The starting design was a 76-residue minibinder modelled against an allene oxide cyclase barrel-like domain-containing protein from Nonomuraea, possibly a single domain of that protein. The structures and binding effects described here, however plausible, were all predicted and not measured.

Target sequence: MRKLALAAALTLTCAAVPASASTGGKCVTFANLSEHVTITTVVPGDPTTRVGEYGKSHSDFYDAAGKLVGTEEGQFVVYASADGKPFELFQYTSKIAGGTTFGGANISILNVISGGTTSMTAVGTGGWLRGKVGTRDFVFVGRPAPDQTRFTTTITLCG

Starting binder: MEEYIFEVKSTKDIKRIKARLIKYDDDYYLEYEIEFKDGRKIKFFFKLGNSESLAKLVFEIIKNELKSMGVKYEEE

Modelled complex:
């Protein structure tokens, strides 16, 4: 269970980093950002299941003071697992606090809408974050418009 | 250029995912091509920047994510 093993790391990446988790390097954490997502559908999927949908996302990340601290561009395709459950193959590039990151995951859409934590790999690709590796975790907060979604998002990069 | 091709067994509707690490000029790119069982294809690109070692690290992470879909794969 690679994500469940990293779920222990997810526990480590949320508000605090236990000392035992830092044996491999120092971490920086952008905790509990308010993420505002706008989705643009490029190819519509099945009207019932969304399967086959290809879209793009833009996110703005706000800190607790409401200051814009980062942005993200992503692309996704919706597919169904063998047992018919909807998943999203998602890849993203983010800019945050003067650095850049890349990552993605196979996202369980049902886990997202049920309020579960979804974890994605994050790799620092530029600026002072370059070479760090970690996670980008998010939890669904709400959907104020059909093309707008809100998450609480934590990004932790170590190394 | 590295290319990683998956036959996806764990989904109802995806037949194949091809992921490619491409170098163009001084930059590296990730290219996805997703083929559905009904014949539709979707292709998209992400720019990864100019570091070969970081681009290869990203590509290894991508390969591991795709393997987690319970798929058979080929490498070129």
């Amino acid at each position: 269970m690679r994500k469940l093993a990293l779920a222990a790391a997810l526990t480590l990446t949320c508000a605090a980093v236990p000392a035992s988790a830092s044996t491999g390097g120092k971490c920086v954490t952008f905790a509990n950002l308010s993420e505002h997502v706008t989705i643009t559908t490029v190819v519509p999927g099945d009207p019932t299941t969304r399967v086959g949908e290809y879209g793009k996302s833009h996110s703005d990340f706000y800190d607790a003071a409401g200051k814009l601290v980062g942005t993200e561009e992503g692309q996704f395709v919706v597919y169904a697992s063998a047992d018919g459950k909807p998943f999203e193959l998602f890849q993203y590039t983010s800019k945050i606090a003067g650095g850049t990151t890349f990552g993605g995951a196979n996202i369980s859409i049902l886990n997202v809408i049920s309020g579960g934590t979804t974890s994605m790999t994050a790799v620092g690709t530029g600026g002072w974050l370059r070479g760090k590796v970690g996670t980008r975790d998010f939890v669904f907060v709400g959907r104020p418009a059909p093309d707008q979604t809100r998450f609480t998002t934590t990004i932790t990069l170590c190394g | 250029m590295e290319e990683y091709i998956f036959e996806v067994k764990s989904t109802k509707d995806i037949k194949r995912i091809k992921a490619r690490l491409i170098k163009y000029d001084d930059d590296y790119y990730l290219e996805y091509e997703i083929e559905f069982k009904d014949g539709r294809k979707i292709k998209f690109f992400f720019k990864l920047g100019n570091s070969e070692s970081l681009a290869k690290l990203v590509f290894e992470i991508i390969k591991n994510e795709l393997k987690s879909m319970g798929v058979k794969y080929e490498e070129e």

The binder lay across the target's strands, with its loop from Ser10 to Ile14 running beside target residues Tyr79 to Ala82. Its third and fourth strands set hydrophobic side chains against the target's Tyr54, Gln75, Val77, Leu89, Gln91 and Phe102. Its helix also reached Phe102, along with the target's Asn106, Thr121 and Val123. Each candidate was made from, and compared with, the best design so far, called the template.

The first candidate, T11V/E65Y, was predicted to weaken binding. In the template, the binder's Thr11 packed against target Tyr79 and Ser81, while the backbone of its Glu65 hydrogen-bonded to target Asn106. The edits removed a hydroxyl from the loop and put a bulky ring on the helix. The candidate could not be placed reliably on the target, so neither edit could be singled out.

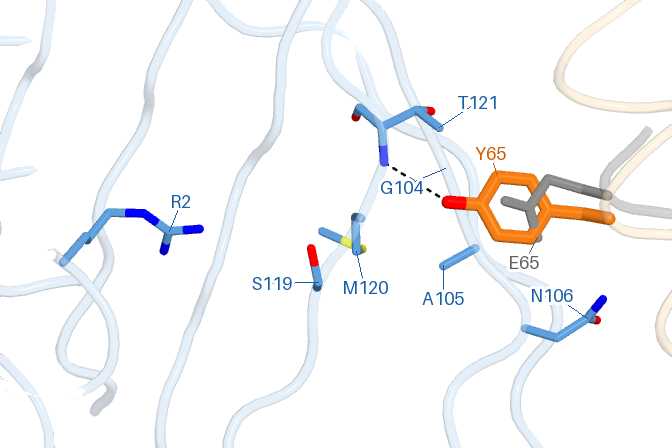
E65Y near target Asn106 and Thr121, with the old side chain in gray, the new one in orange and target residues in blue. Throughout, dashed lines are the polar contacts of just the one model drawn; the text counts only contacts that most of the models share.

Predicted affinity fell with N50Q/L57I. Both binder positions were peripheral: Asn50 grazed target Arg130, and Leu57 only brushed Val123 and Val133. Isoleucine branches at the beta carbon and suits a helix less well than leucine, which may have mattered. With no dependable pose for the candidate, however, the contacts offered no explanation.

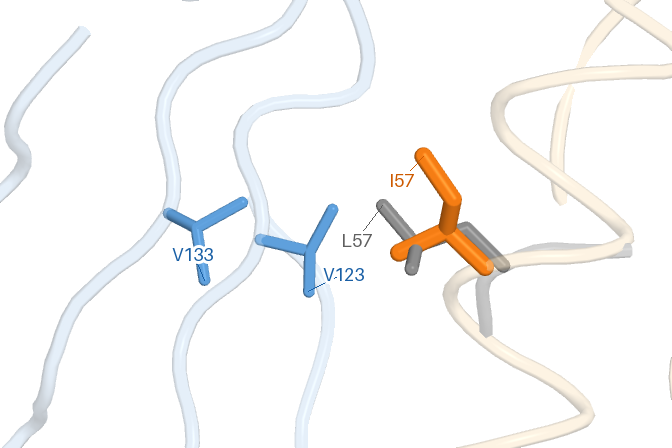
L57I beside target Val123 and Val133.

A19L/I42V was computed to be favorable and became the template. Binder position 19, in the second strand, had no consistent target contact as either residue. In the fourth strand, Ile42 had packed against target Tyr54, and the smaller valine touched both Tyr54 and Val77. The binder's Arg40 gained a hydrogen bond to the backbone of target Gly52 and its Phe44 reached Phe76, while Asp13 lost target Val51 and Phe36 lost Gly52. Trimming a methyl group may have let the strand settle differently, though Leu19 could have contributed through the binder's own fold.

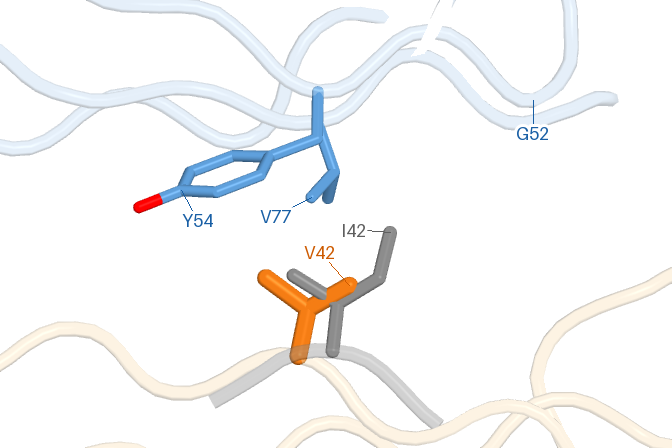
I42V with target Gly52, Tyr54 and Val77.

With I14F/Y32F, the modelled interface deteriorated sharply, leaving no trustworthy pose. The binder's Ile14 had rested on target Tyr79, and its Tyr32 had packed against Leu89 and Gln91 while hydrogen-bonding to the latter. Phenylalanine keeps the ring of tyrosine but lacks the hydroxyl for that bond. This loss was one plausible cause, and crowding by the new ring at position 14 was another.

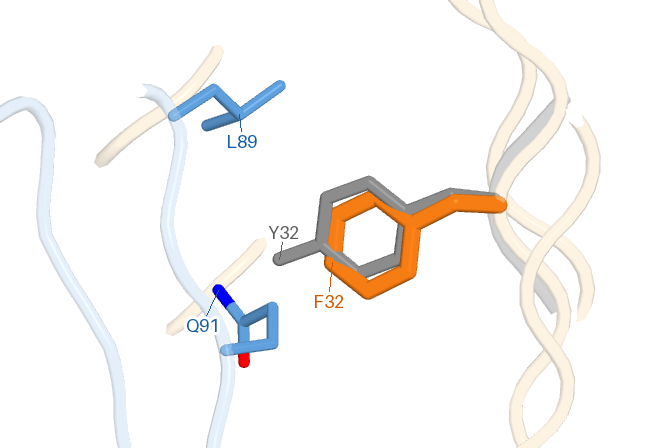
Y32F, laid onto the template's pose, beside target Leu89 and Gln91.

The predicted effect of F44N/E65K was strongly negative. The binder's Phe44 had covered a broad patch formed by target Tyr54, Gln75, Phe76, Val77 and Gln91, a surface that a small, polar asparagine would be unlikely to fill. The second edit reversed the charge of Glu65, which in this template hydrogen-bonded to target Thr121. The candidate's placement was uncertain, and either edit could have been responsible.

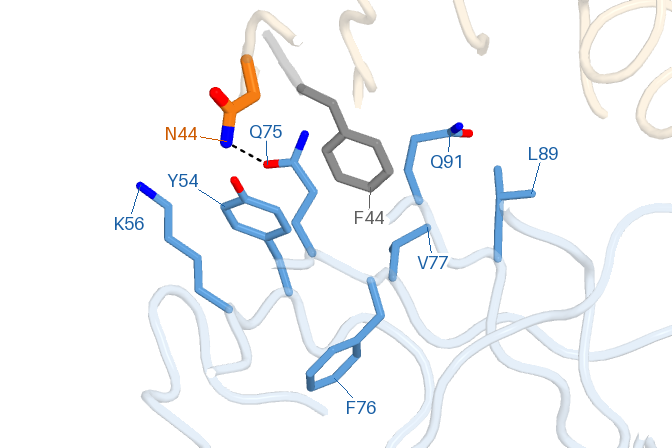
F44N facing target Tyr54, Gln75, Phe76, Val77 and Gln91.

S10A/T11S left predicted affinity essentially unchanged, and the template was retained. Binder position 10 bonded to target Ala82 backbone to backbone, which alanine did as readily as serine. Ser11 kept the packing on target Tyr79 and added a hydrogen bond to the backbone of Ala80, without evident benefit.

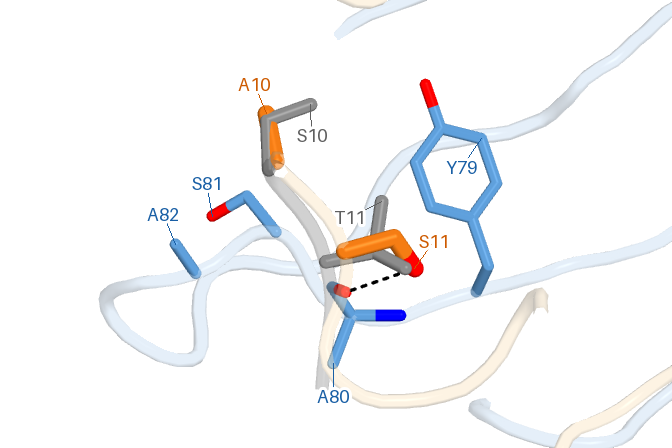
S10A/T11S alongside target Tyr79, Ala80, Ser81 and Ala82.

K12E/L66D was predicted to weaken binding greatly and gave no reliable pose. The binder's Lys12 had made a backbone hydrogen bond with target Ala80 and packed against Ala82 and Gly84, whereas its Leu66 had only skimmed target Leu89. Aspartate favors helices poorly and is costly to bury, so the helix edit may have disturbed the binder itself. Glutamate at position 12 might also have been repelled by the target's nearby Asp83.

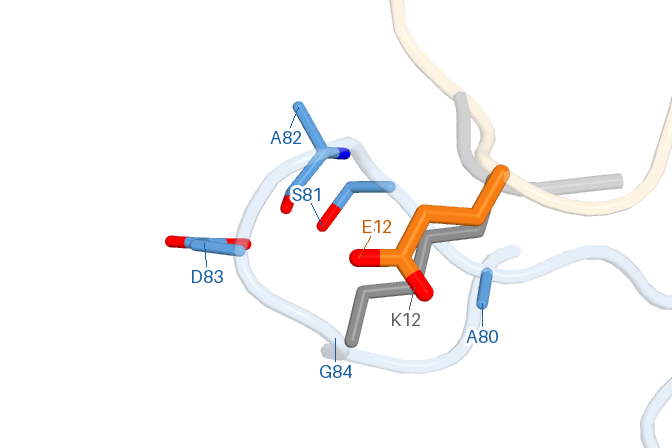
K12E next to target Ala80, Ala82, Asp83 and Gly84.

Predicted affinity rose markedly with the single edit E65Q, which was carried forward. The binder's Glu65 had hydrogen-bonded to target Thr121. Gln65 instead bonded to Gln91, Asn106 and the backbone of Ala105, packed against Ala105, and engaged Asn106 through its own backbone as well. The binder's Ser68 also gained a hydrogen bond to Asn106.

Glutamine is nearly the same shape as glutamate, but it is neutral and can donate hydrogen bonds as well as accept them. That combination probably suited this polar, uncharged patch. Neither the tyrosine nor the lysine tried earlier offered such an amide, though each had been accompanied by another edit.

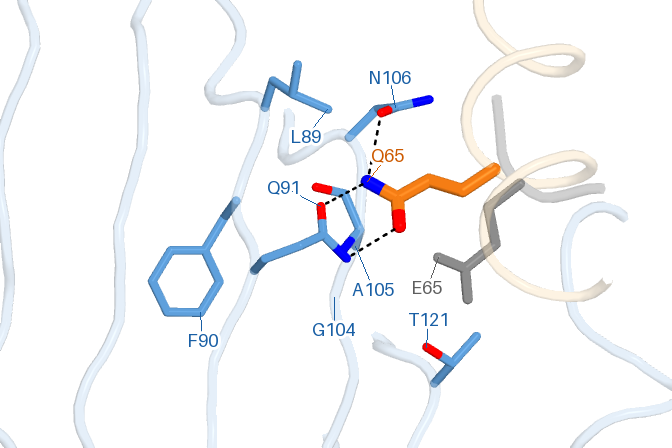
E65Q among target Gln91, Ala105, Asn106 and Thr121.

K12V was computed to be neutral and was not adopted. Valine packed against target Ala80 and Ala82, but the binder's backbone hydrogen bonds from position 12 to Ala80 and from Ser10 to Ala82 disappeared. The added packing may have offset those losses, and a positive charge here appeared dispensable.

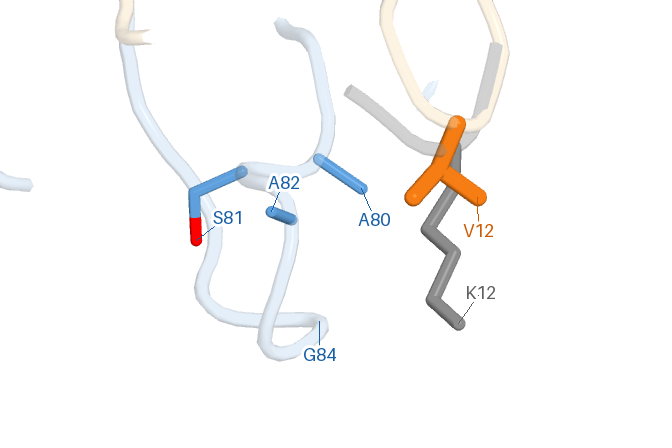
K12V beside target Ala80, Ser81, Ala82 and Gly84.

The modelled interface improved with V58I/I62V, giving a new template. These binder residues sat one helical turn apart, and the edits effectively moved a methyl group from one to the other. Their partners stayed the same: target Phe102 and Val123 for position 58, and Phe102 for position 62. The contacts therefore did not explain the gain, although a closer fit around the Phe102 ring was a reasonable inference.

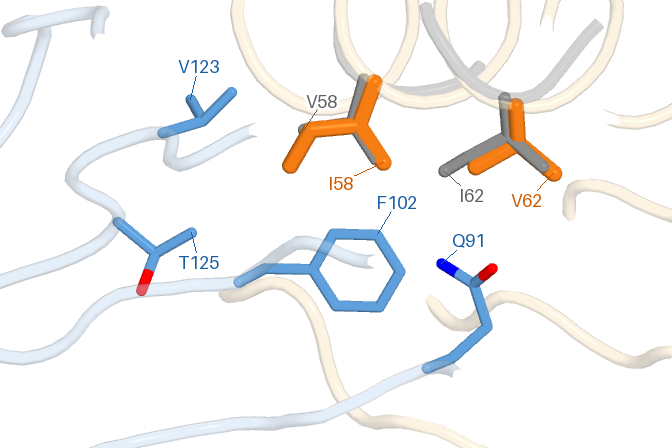
V58I/I62V near target Phe102 and Val123.

L48M/I61V was computed to be unfavorable. Leu48, in the binder's fourth strand, had packed against target Phe102, whereas the more flexible methionine held no lasting contact with the target. On the binder's helix, Val61 still touched target Thr121, as isoleucine had. The lost Phe102 contact was the more visible change, but the smaller residue at 61 may also have had a cost.

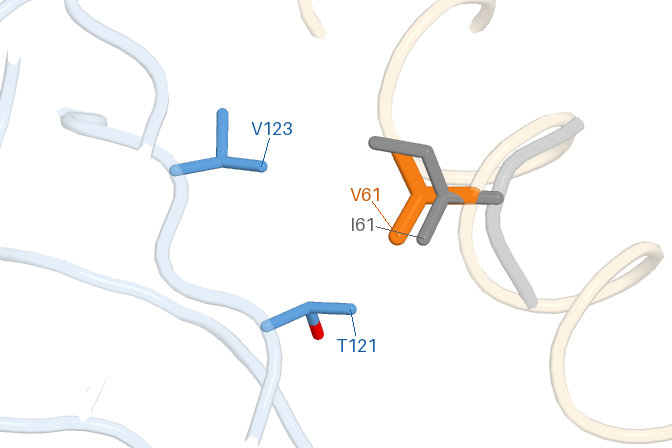
I61V with target Thr121 and Val123.

L54I had no appreciable predicted effect, so leucine stayed. The binder's Leu54 had packed on target Val123, and isoleucine shifted to Thr125, Arg130 and Gly131. This edge of the site seemed to accommodate either aliphatic shape.

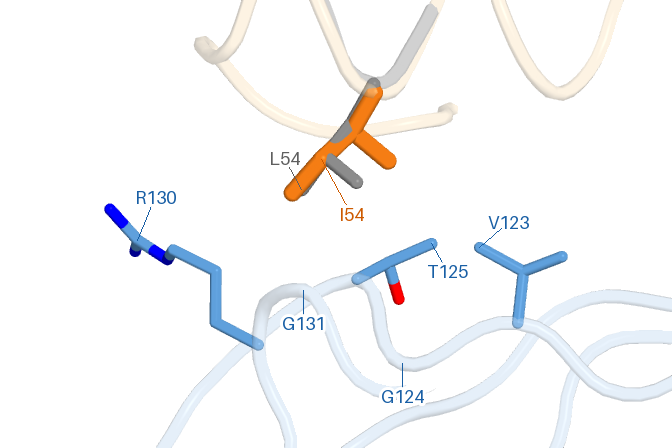
L54I near target Val123, Thr125, Arg130 and Gly131.

For K12R/L54F, predicted affinity fell steeply. The binder's Arg12 only grazed target Ala80, giving up the backbone bond and the packing on Ala82 and Gly84 that lysine had provided. Its Phe54 lay against target Arg130 in place of Val123. Elsewhere, binder Asp13 lost target Tyr79 and Phe44 lost Phe76, although Phe36 regained Gly52. Since valine at 12 and isoleucine at 54 had been tolerated, the bulk of one or both new residues may have shifted the binder.

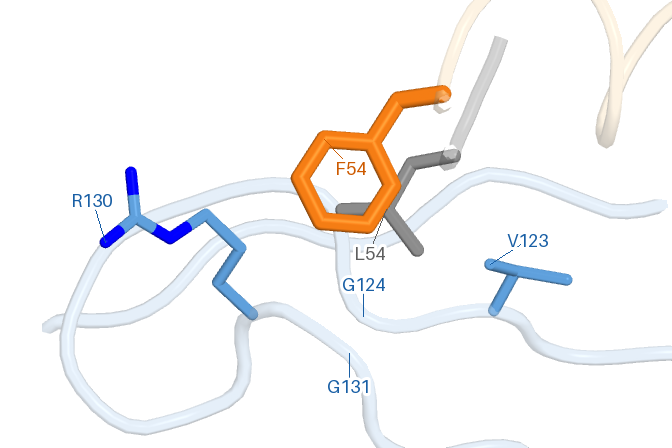
L54F beside target Val123, Arg130 and Gly131.

F36Y made little difference to predicted binding and was set aside. Phe36, in the binder's third strand, had packed on target Val77. Tyrosine made only glancing contact with Gly52, Glu53, Val77 and Val78, and its hydroxyl found no hydrogen-bonding partner on the target.

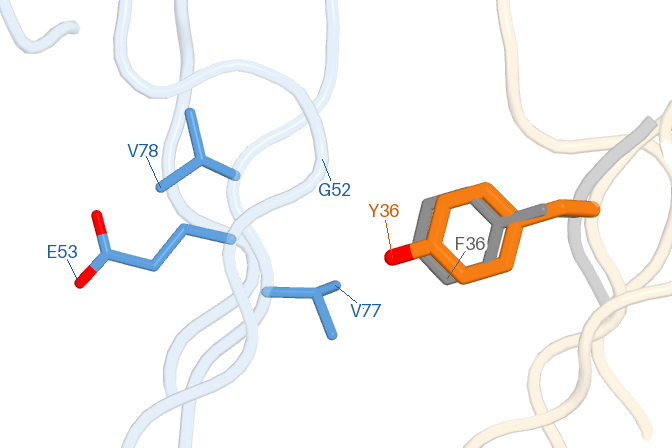
F36Y near target Gly52, Glu53, Val77 and Val78.

I34Y/V62W was computed to be highly unfavorable, and its pose could not be trusted. The binder's Ile34 had packed against target Val77 and Leu89, and its Val62 against Phe102. Both edits put large aromatic rings where compact side chains had fitted. Overcrowding was the likely cause, though it could not be assigned to either position.

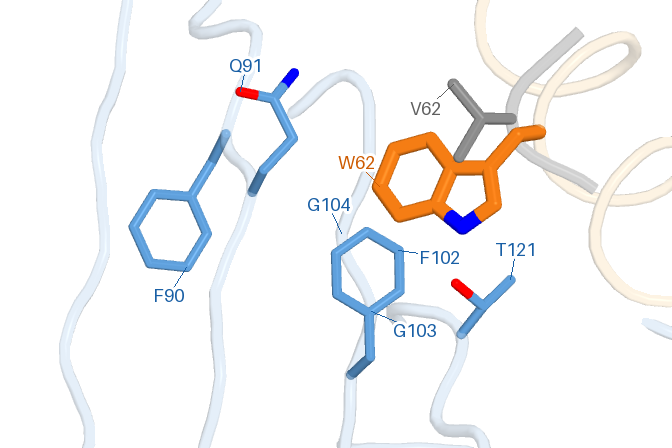
V62W next to target Gln91, Phe102 and Gly104.

On its own, L48R was predicted to weaken binding substantially. Arginine still packed against target Phe102, but the binder's Asp13, Phe44 and Phe46 lost target Tyr79, Phe76 and Tyr92, respectively. New contacts from binder Tyr32 to target Leu89 and from Phe36 to Gly52 did not compensate. A long, charged side chain beside Phe102 probably unsettled the wider interface. Together with the methionine candidate, this suggested a preference for leucine's branched, nonpolar shape.

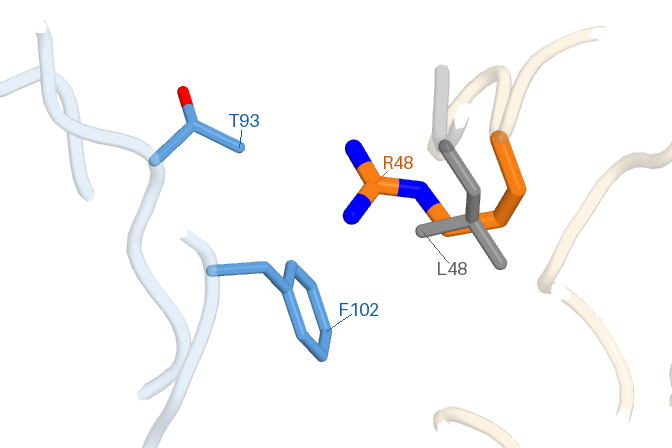
L48R beside target Thr93 and Phe102.

The predicted effect of F44L/F45E was negative. The binder's Leu44 kept target Tyr54 and Gln75 but did not reach Phe76 or Val77, and its Phe46 lost Tyr92. Glu45 made a backbone hydrogen bond to target Gln75, which Phe45 had scarcely touched. As with asparagine earlier, the result was consistent with position 44 needing a broad ring, although neither edit there was tested alone.

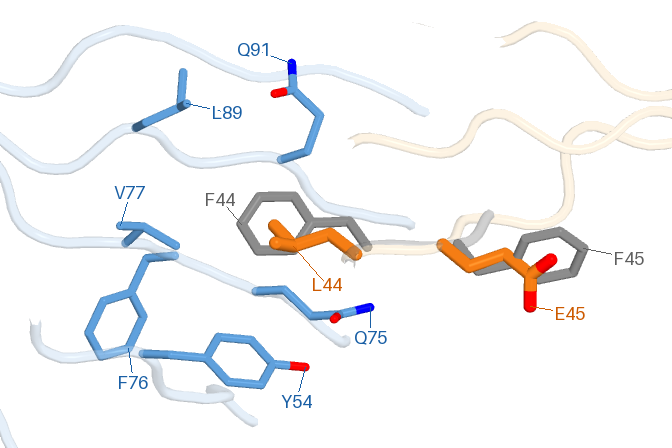
F44L/F45E with target Tyr54, Gln75, Phe76 and Val77.

The best design overall carried A19L/I42V/V58I/I62V/E65Q. It was predicted to bind far more strongly than the starting design, and its interface was modelled with confidence.

Final binder: MEEYIFEVKSTKDIKRIKLRLIKYDDDYYLEYEIEFKDGRKVKFFFKLGNSESLAKLIFEIVKNQLKSMGVKYEEE

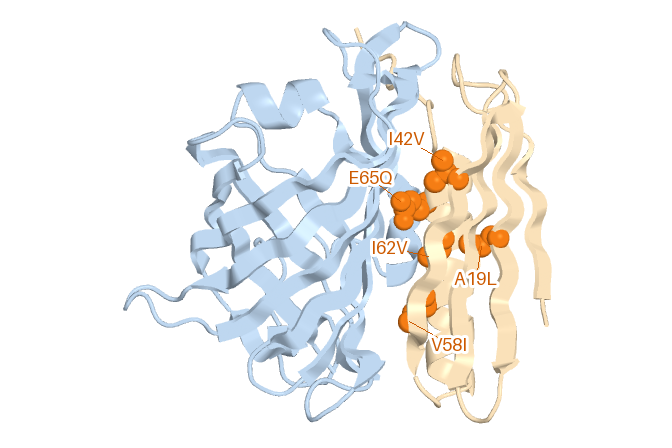
The final complex, with the target in pale blue, the binder in pale orange and side chains that differ from the start as orange spheres.

For this target, the predictions favored closely fitted hydrophobic packing combined with a neutral hydrogen-bonding group. The clearest preference was for glutamine at binder position 65, facing target Gln91, Ala105 and Asn106. Target Phe102 was best surrounded by the binder's Leu30, Phe46, Leu48, Ile58 and Val62. The patch around target Tyr54 and Val77 suited Val42, the ring of Phe44 and the compact Ile34, while the binder's Tyr32 supplied a hydrogen bond to Gln91. Most of these preferences came from paired edits or unchanged contacts and were less certain than that for glutamine.

The binder's loop at positions 10 to 12 accepted some small side chains, and positions 36 and 54 tolerated conservative edits, all without predicted gain. The predictions argued most directly against arginine at 48 and glutamate at 65. More tentatively, they disfavored large rings at 14, 34, 54, 62 and 65, a smaller residue at 44, an acid at 66 and loss of the Tyr32 hydroxyl.